Researcher: A glutamate near the target's C-terminus stands out, reached by both antibody chains. The target is a bacterial HEPN domain-containing protein: MNRARDWLEQARHNLRHAQGSLGLGDYAWACFAAQQAAEAALKGLHLARGQVAWGHSILDLLADLPEDVDVPEDLVEAAKVLDKYYIPTRYPDAHPAGPAARHYTRLEAEEALDLAQKILAFVEEKL

The starting binder is an antibody Fv, with heavy (HC) and light (LC) chains: VH: QVQLKESGPGLVAPSQSLSITCTVSGFSLNDLAVNWVRQPPGKGLEWLGMIEESGSTSYNSALKSRLSISKDNSKSQVFLKMNSLHTDDTARYYCARSLVDALGYWGQGTTLTVSS VL: DIQMTQSPASLSASVGETVTITCRASGNIYRQLAWYQQKQGKSPQLLVYYASTLRDGVPSRFSGSGSGTQYSLKINSLQPEDFGSYYCQHYFNDPYTFGGGTKLEIK

Folding the sequences together gives this model.
């Protein structure tokens, strides 16, 4: 079993978690899980292409794809939006639903899910 | 290039079992799910079930007791089995590859007629 | 199970017209909805996923919209190749139920 499959399974799980969180009204968690879904999907694509990719930036992960992979401009824009939803873990109390959680909107969570779906579709087309 | 192709017996008697094979190319069954859908003559589409990349299966709840989906990753084949056939099971049967859980790529379908 | 009520069941329109097809889900499907086109004698083809994301290669005159339980497919400026049957499908939970279909015919 190659490790690309494990990343792709993680990406699909993260997307279902984002969908569930949206359904529960947990918009901060939905946005974060959407970013995590896109991150895992792109790491799976890198491994399927014989690369190991590091980091959490969707934009960097897209930029680091091999030159023969054509990345549409609208995915670059999607990556910039998704990157703002990454929550670093370098602080012990950093959590997806921390004190700012009540400031996330349903509109933002719906957009994050839409953009993560676009990244996943791109990855699945390139496998 | 992604392709799916269904093959089956064409004609089967009632109470017997159906086995349809979906042969895929252009992707790995280790990476992507495959779904089964049927369409009775002149009628709409009915989802039957799917097999995920992990091997996990799910089924239409109304048909679950009669359906079994399996795969052989090394042969790039997905199998649909249906027991206790009725004339109402007469339909065109499709396999389809997922694209973010939607059905992104479809086979041409194969017709099953259930008749005495 | 979530049921999809698709309307209208049939629709006649002229080339150049704008038409709208609707689907109502019996419960919230959180935009996990696809639209398919099926020309007579052919397999269905994916047009739209996640309610509004257009599949690559689908003409921009197609657009999907909606949230919650109410969804629509709009076709602007109909072309001769757009006539056929259209189906919605949700994929929120099992079973992934289709709508009853809409047959779009040339007037």

Modeller: Every structure and outcome here is a computational prediction, with no assay behind it. Numbering runs sequentially along each chain. That glutamate is Glu125, on a mostly helical surface, where it meets HC Leu99, HC Tyr105 and LC Arg55.

Researcher: The first round is LC T53S in CDR-L2, where threonine rests against the target's Lys118. Should we consider it a downgrade from the starting design?

Modeller: No, a predicted upgrade, and it becomes the incumbent. Serine only grazes Lys118, while LC Tyr30 and LC Gln32 lose their packing against the target's Gly23 and Gln19. These contacts don't explain the gain.

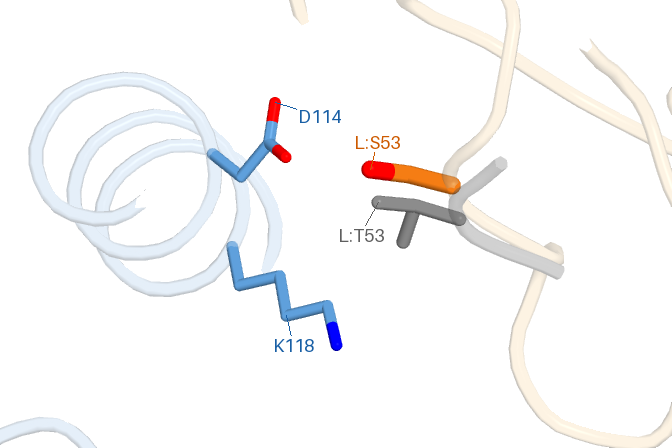
LC T53S near the target's Asp114 and Lys118, with the old side chain gray, the new one orange and target residues blue. In every panel, a dashed line is a polar contact in that particular model; the description keeps to bonds found in a majority of the models.

Researcher: LC Arg55, also in CDR-L2, forms a salt bridge with the target's Glu125. What does R55N do to binding?

Modeller: It sharply weakens predicted binding. Asparagine finds no lasting contact. LC Tyr30 and LC Gln32 regain their packing and HC Asp31 meets the target's Leu127, without compensating. Losing the positive charge beside Glu125 is the likely cause.

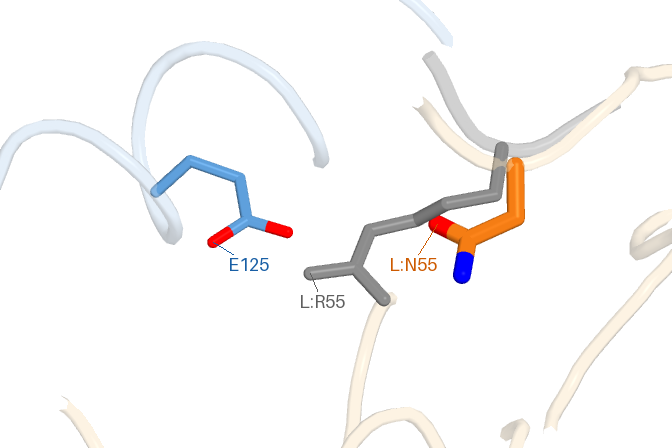
LC R55N with the target's Glu125.

Researcher: HC Leu99 in CDR-H3 lies against the target's Ala121 and Glu125. What happens to binding in the L99R variant?

Modeller: It likely drops steeply, and the complex has no reliable predicted arrangement. Arginine might seem suited to nearby glutamates, but leucine's compact, nonpolar fit probably matters more.

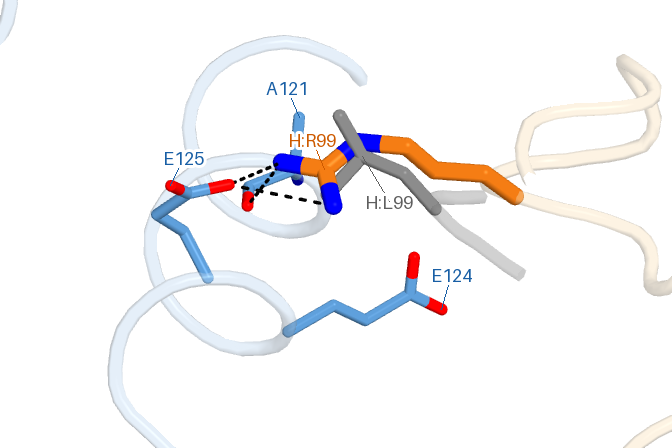
HC L99R with the target's Ala121, Glu124 and Glu125.

Researcher: Back to LC Arg55 and its salt bridge with the target's Glu125. Is R55K a downgrade from the incumbent?

Modeller: No, essentially a lateral move in the predictions, so we keep arginine. Lysine only brushes Glu125, and the similarly acidic LC Asp56 now sits near that glutamate. Given asparagine's result, positive charge here may count for more than an exact salt bridge.

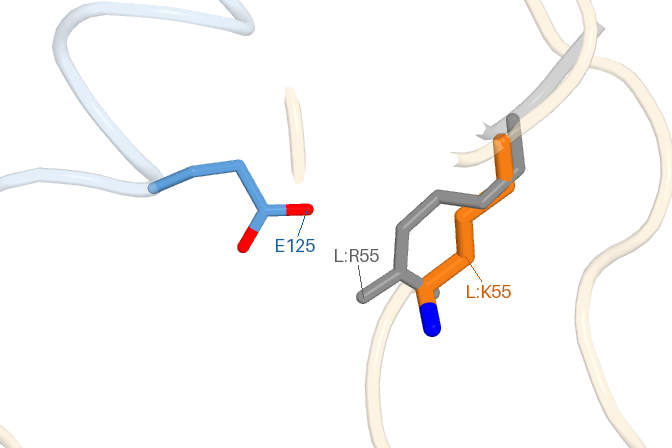
LC R55K with the target's Glu125.

Researcher: LC Gln32 in CDR-L1 hydrogen-bonds to the target's Gln19. What does Q32N do to binding?

Modeller: Nothing notable; predicted binding holds steady and the incumbent stays. The shorter amide hardly reaches Gln19, suggesting that the hydrogen bond contributes little.

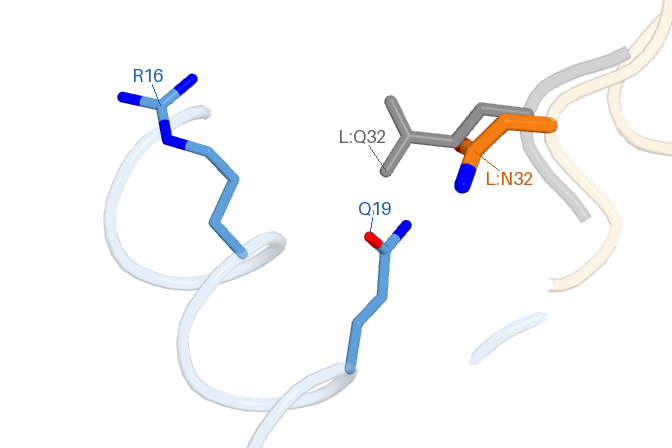
LC Q32N with the target's Arg16 and Gln19.

Researcher: What happens to binding with HC L99K, replacing the leucine against the target's Ala121 and Glu125?

Modeller: It likely falls a long way, again with no dependable binding pose. Like arginine, lysine probably cannot reproduce leucine's branched, nonpolar packing, whatever attraction the glutamates offer.

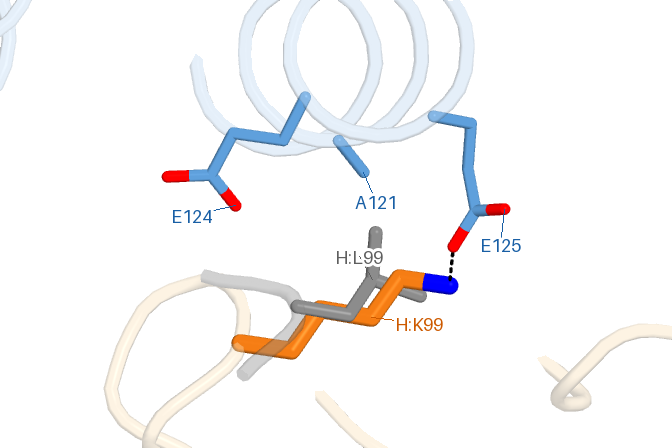
HC L99K with the target's Ala121, Glu124 and Glu125.

Researcher: LC Tyr50 in CDR-L2 leans on the target's Leu113 and Gln117. Should Y50D count as a downgrade?

Modeller: Yes, a severe predicted downgrade, with no convincing placement on the target. Aspartate removes the broad ring and would put negative charge near the target's Asp114. Either could contribute.

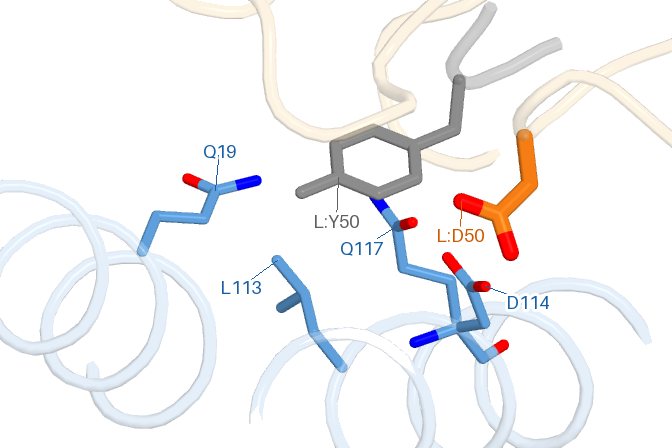
LC Y50D with the target's Gln19, Leu113, Asp114 and Gln117.

Researcher: In the incumbent, HC Asp31 in CDR-H1 only skims the target's Leu8, Arg12 and Leu127. What does D31L do to binding?

Modeller: It strengthens predicted binding, giving a new incumbent that also carries LC T53S. Leucine nestles against the target's Arg5, Leu8 and Leu127, with a backbone hydrogen bond to Arg12. HC Elu53 gains a backbone hydrogen bond with Arg5, though it also nears the target's like-charged Glu9. Two target leucines and the aliphatic stem of Arg5 probably suit a hydrophobic partner better than a carboxylate.

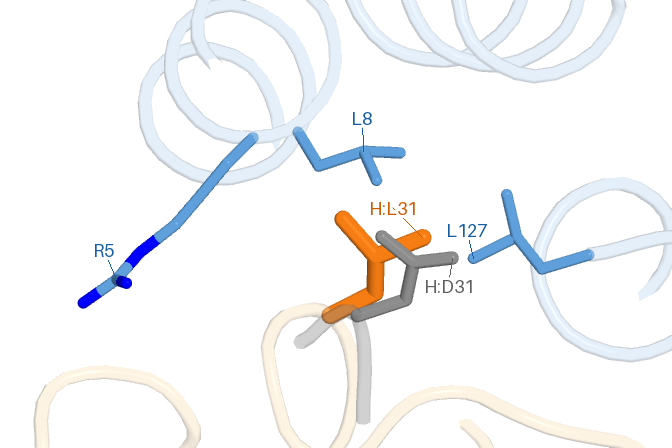
HC D31L with the target's Arg5, Leu8 and Leu127.

Researcher: Next door, HC Asn30 makes glancing contact with the target's Arg5. What happens to binding in the N30D variant?

Modeller: It likely stays put, so the change isn't kept. Aspartate just brushes the target's Met1 and Arg5, apparently too peripheral to form a useful charge pair.

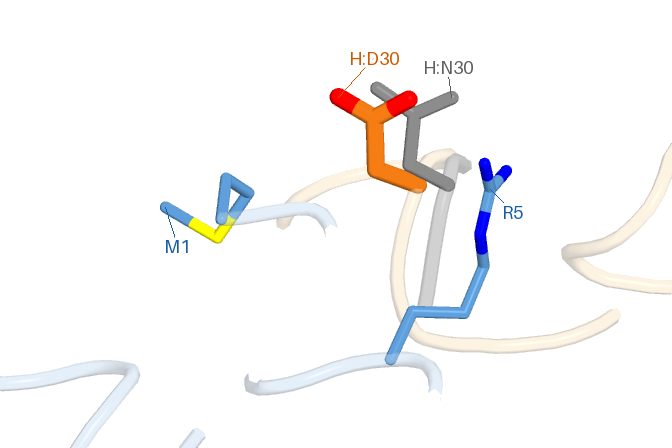
HC N30D with the target's Met1 and Arg5.

Researcher: HC Leu31 now sits against the target's Arg5, Leu8 and Leu127, its backbone bonded to Arg12. Is L31Y a downgrade?

Modeller: No, it is predicted to be about level, and leucine stays. Tyrosine keeps those contacts and adds the target's Ala4 and Ala48, while HC Leu99 loses packing against the target's Glu124. The patch seems to accept either large hydrophobic side chain, with no net reward for extra reach.

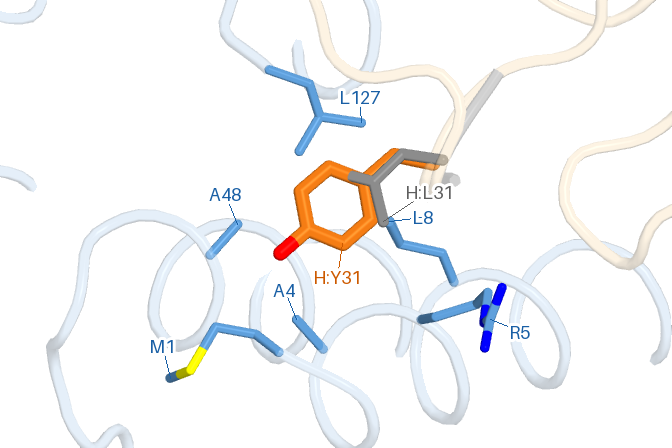
HC L31Y with the target's Met1, Ala4, Arg5, Leu8, Ala48 and Leu127.

Researcher: HC Ser54 in CDR-H2 lightly contacts the target's Arg5 and Glu9. What does S54D do to binding?

Modeller: Predicted binding holds steady, leaving the incumbent in place. Aspartate lands near the negatively charged Glu9 at no evident cost, perhaps because water screens the repulsion at this edge.

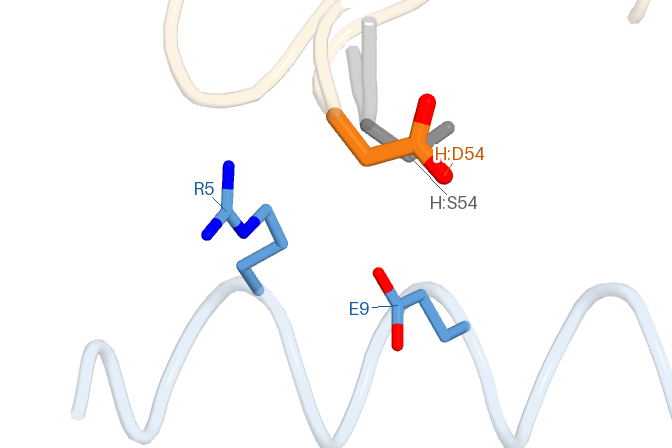
HC S54D with the target's Arg5 and Glu9.

Researcher: In this incumbent, HC Leu99 covers the target's Ala121, Glu124 and Glu125. What happens to binding with L99S?

Modeller: It likely goes far down, and no trustworthy pose emerges. Serine is small and neutral, so added charge or length cannot explain every loss here. All three replacements give up leucine's hydrophobic shape, the probable common cause.

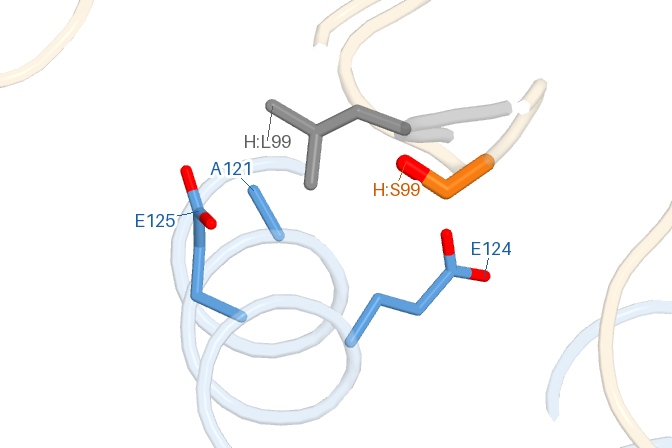
HC L99S laid onto the earlier design's pose, with the target's Ala121, Glu124 and Glu125.

Researcher: LC Arg31 in CDR-L1 makes a salt bridge with the target's Asp114. Should we regard R31S as a downgrade?

Modeller: No, the predictions make it a lateral move, and it isn't adopted. Serine has no persistent contact, so this salt bridge looks dispensable, in contrast to the charge at LC Arg55.

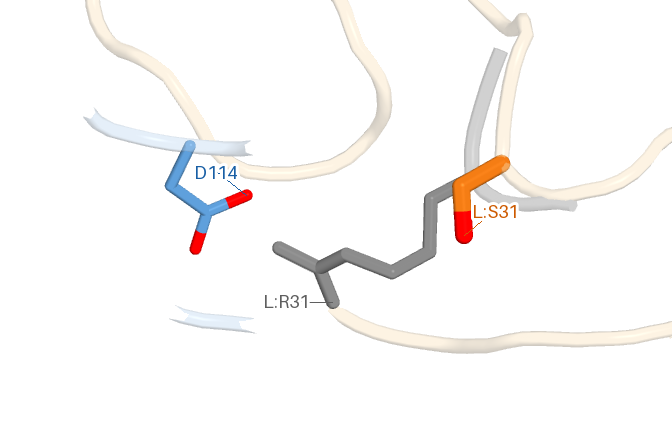
LC R31S with the target's Asp114.

Researcher: LC Tyr30, in the same loop, scarcely meets the target's Gln19. What does Y30L do to binding?

Modeller: Nothing notable is predicted, and tyrosine remains. Leucine is just as marginal against Gln19, so the ring probably has little to do here.

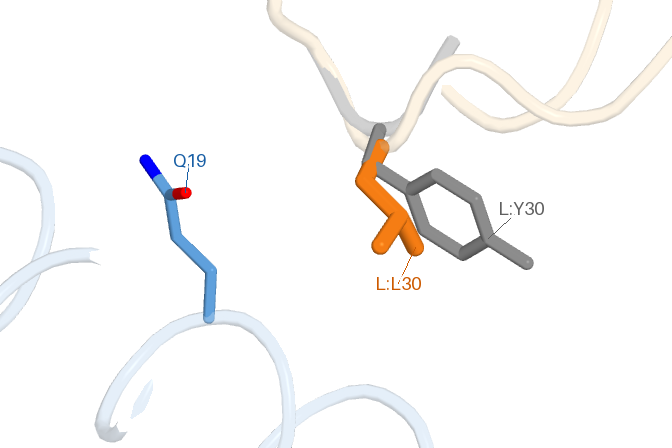
LC Y30L with the target's Gln19.

Researcher: LC Tyr50 now hydrogen-bonds to the target's Gln19 and lies across Leu113, Asp114 and Gln117. What happens to binding in the Y50R variant?

Modeller: It likely goes down, though less drastically than with aspartate. Arginine forms a salt bridge with Asp114 and still contacts Gln117, but loses Leu113 and Gln19. Elsewhere, HC Glu53 and HC Val100 gain packing against the target's Glu9 and Gln117 respectively, while HC Leu99 loses Glu124. Both replacements suggest that the aromatic ring matters, and even a complementary charge doesn't make up for it.

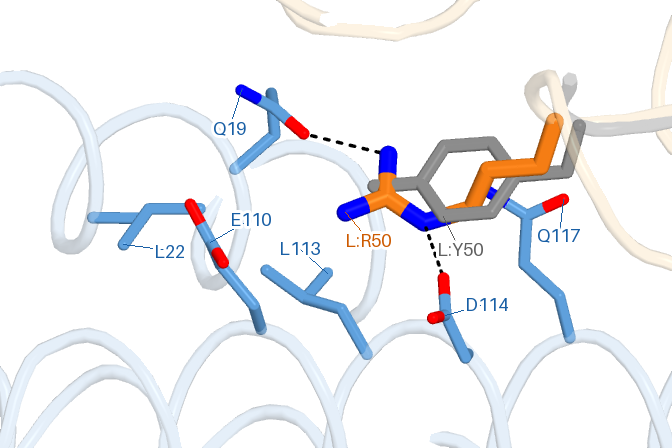
LC Y50R with the target's Gln19, Leu22, Glu110, Leu113, Asp114 and Gln117.

Researcher: Which design comes out best overall?

Modeller: The one carrying LC T53S and HC D31L. It is predicted to bind far better than the start, with a confidently modelled interface: VH: QVQLKESGPGLVAPSQSLSITCTVSGFSLNLLAVNWVRQPPGKGLEWLGMIEESGSTSYNSALKSRLSISKDNSKSQVFLKMNSLHTDDTARYYCARSLVDALGYWGQGTTLTVSS VL: DIQMTQSPASLSASVGETVTITCRASGNIYRQLAWYQQKQGKSPQLLVYYASSLRDGVPSRFSGSGSGTQYSLKINSLQPEDFGSYYCQHYFNDPYTFGGGTKLEIK

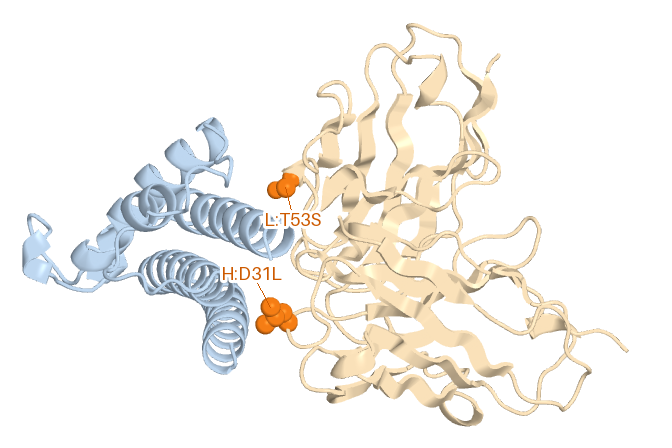
The whole final complex, with the target pale blue, the binder pale orange and side chains that differ from the start as orange spheres.

Researcher: What does this target want from a binder?

Modeller: The predictions favor leucine at HC 99 against the target's Ala121, Glu124 and Glu125, and tyrosine at LC 50 across Leu113, Asp114 and Gln117. They favor arginine or lysine at LC 55 beside Glu125, and leucine or tyrosine at HC 31 over Leu8 and Leu127. Serine is preferred to threonine at LC 53, for unclear reasons.

HC Leu32, Glu53, Arg97, Val100 and Tyr105 and LC Tyr49 also contact the target, but their preferences are untested. HC 30 and 54 and LC 30, 31 and 32 tolerate the changes tried, without benefit.

The predictions argue against removing the positive charge at LC 55, restoring aspartate at HC 31, or shrinking HC 99 to serine. Above all, avoid trading the packing of HC Leu99 or LC Tyr50 for a charged side chain, even when an opposite charge lies nearby.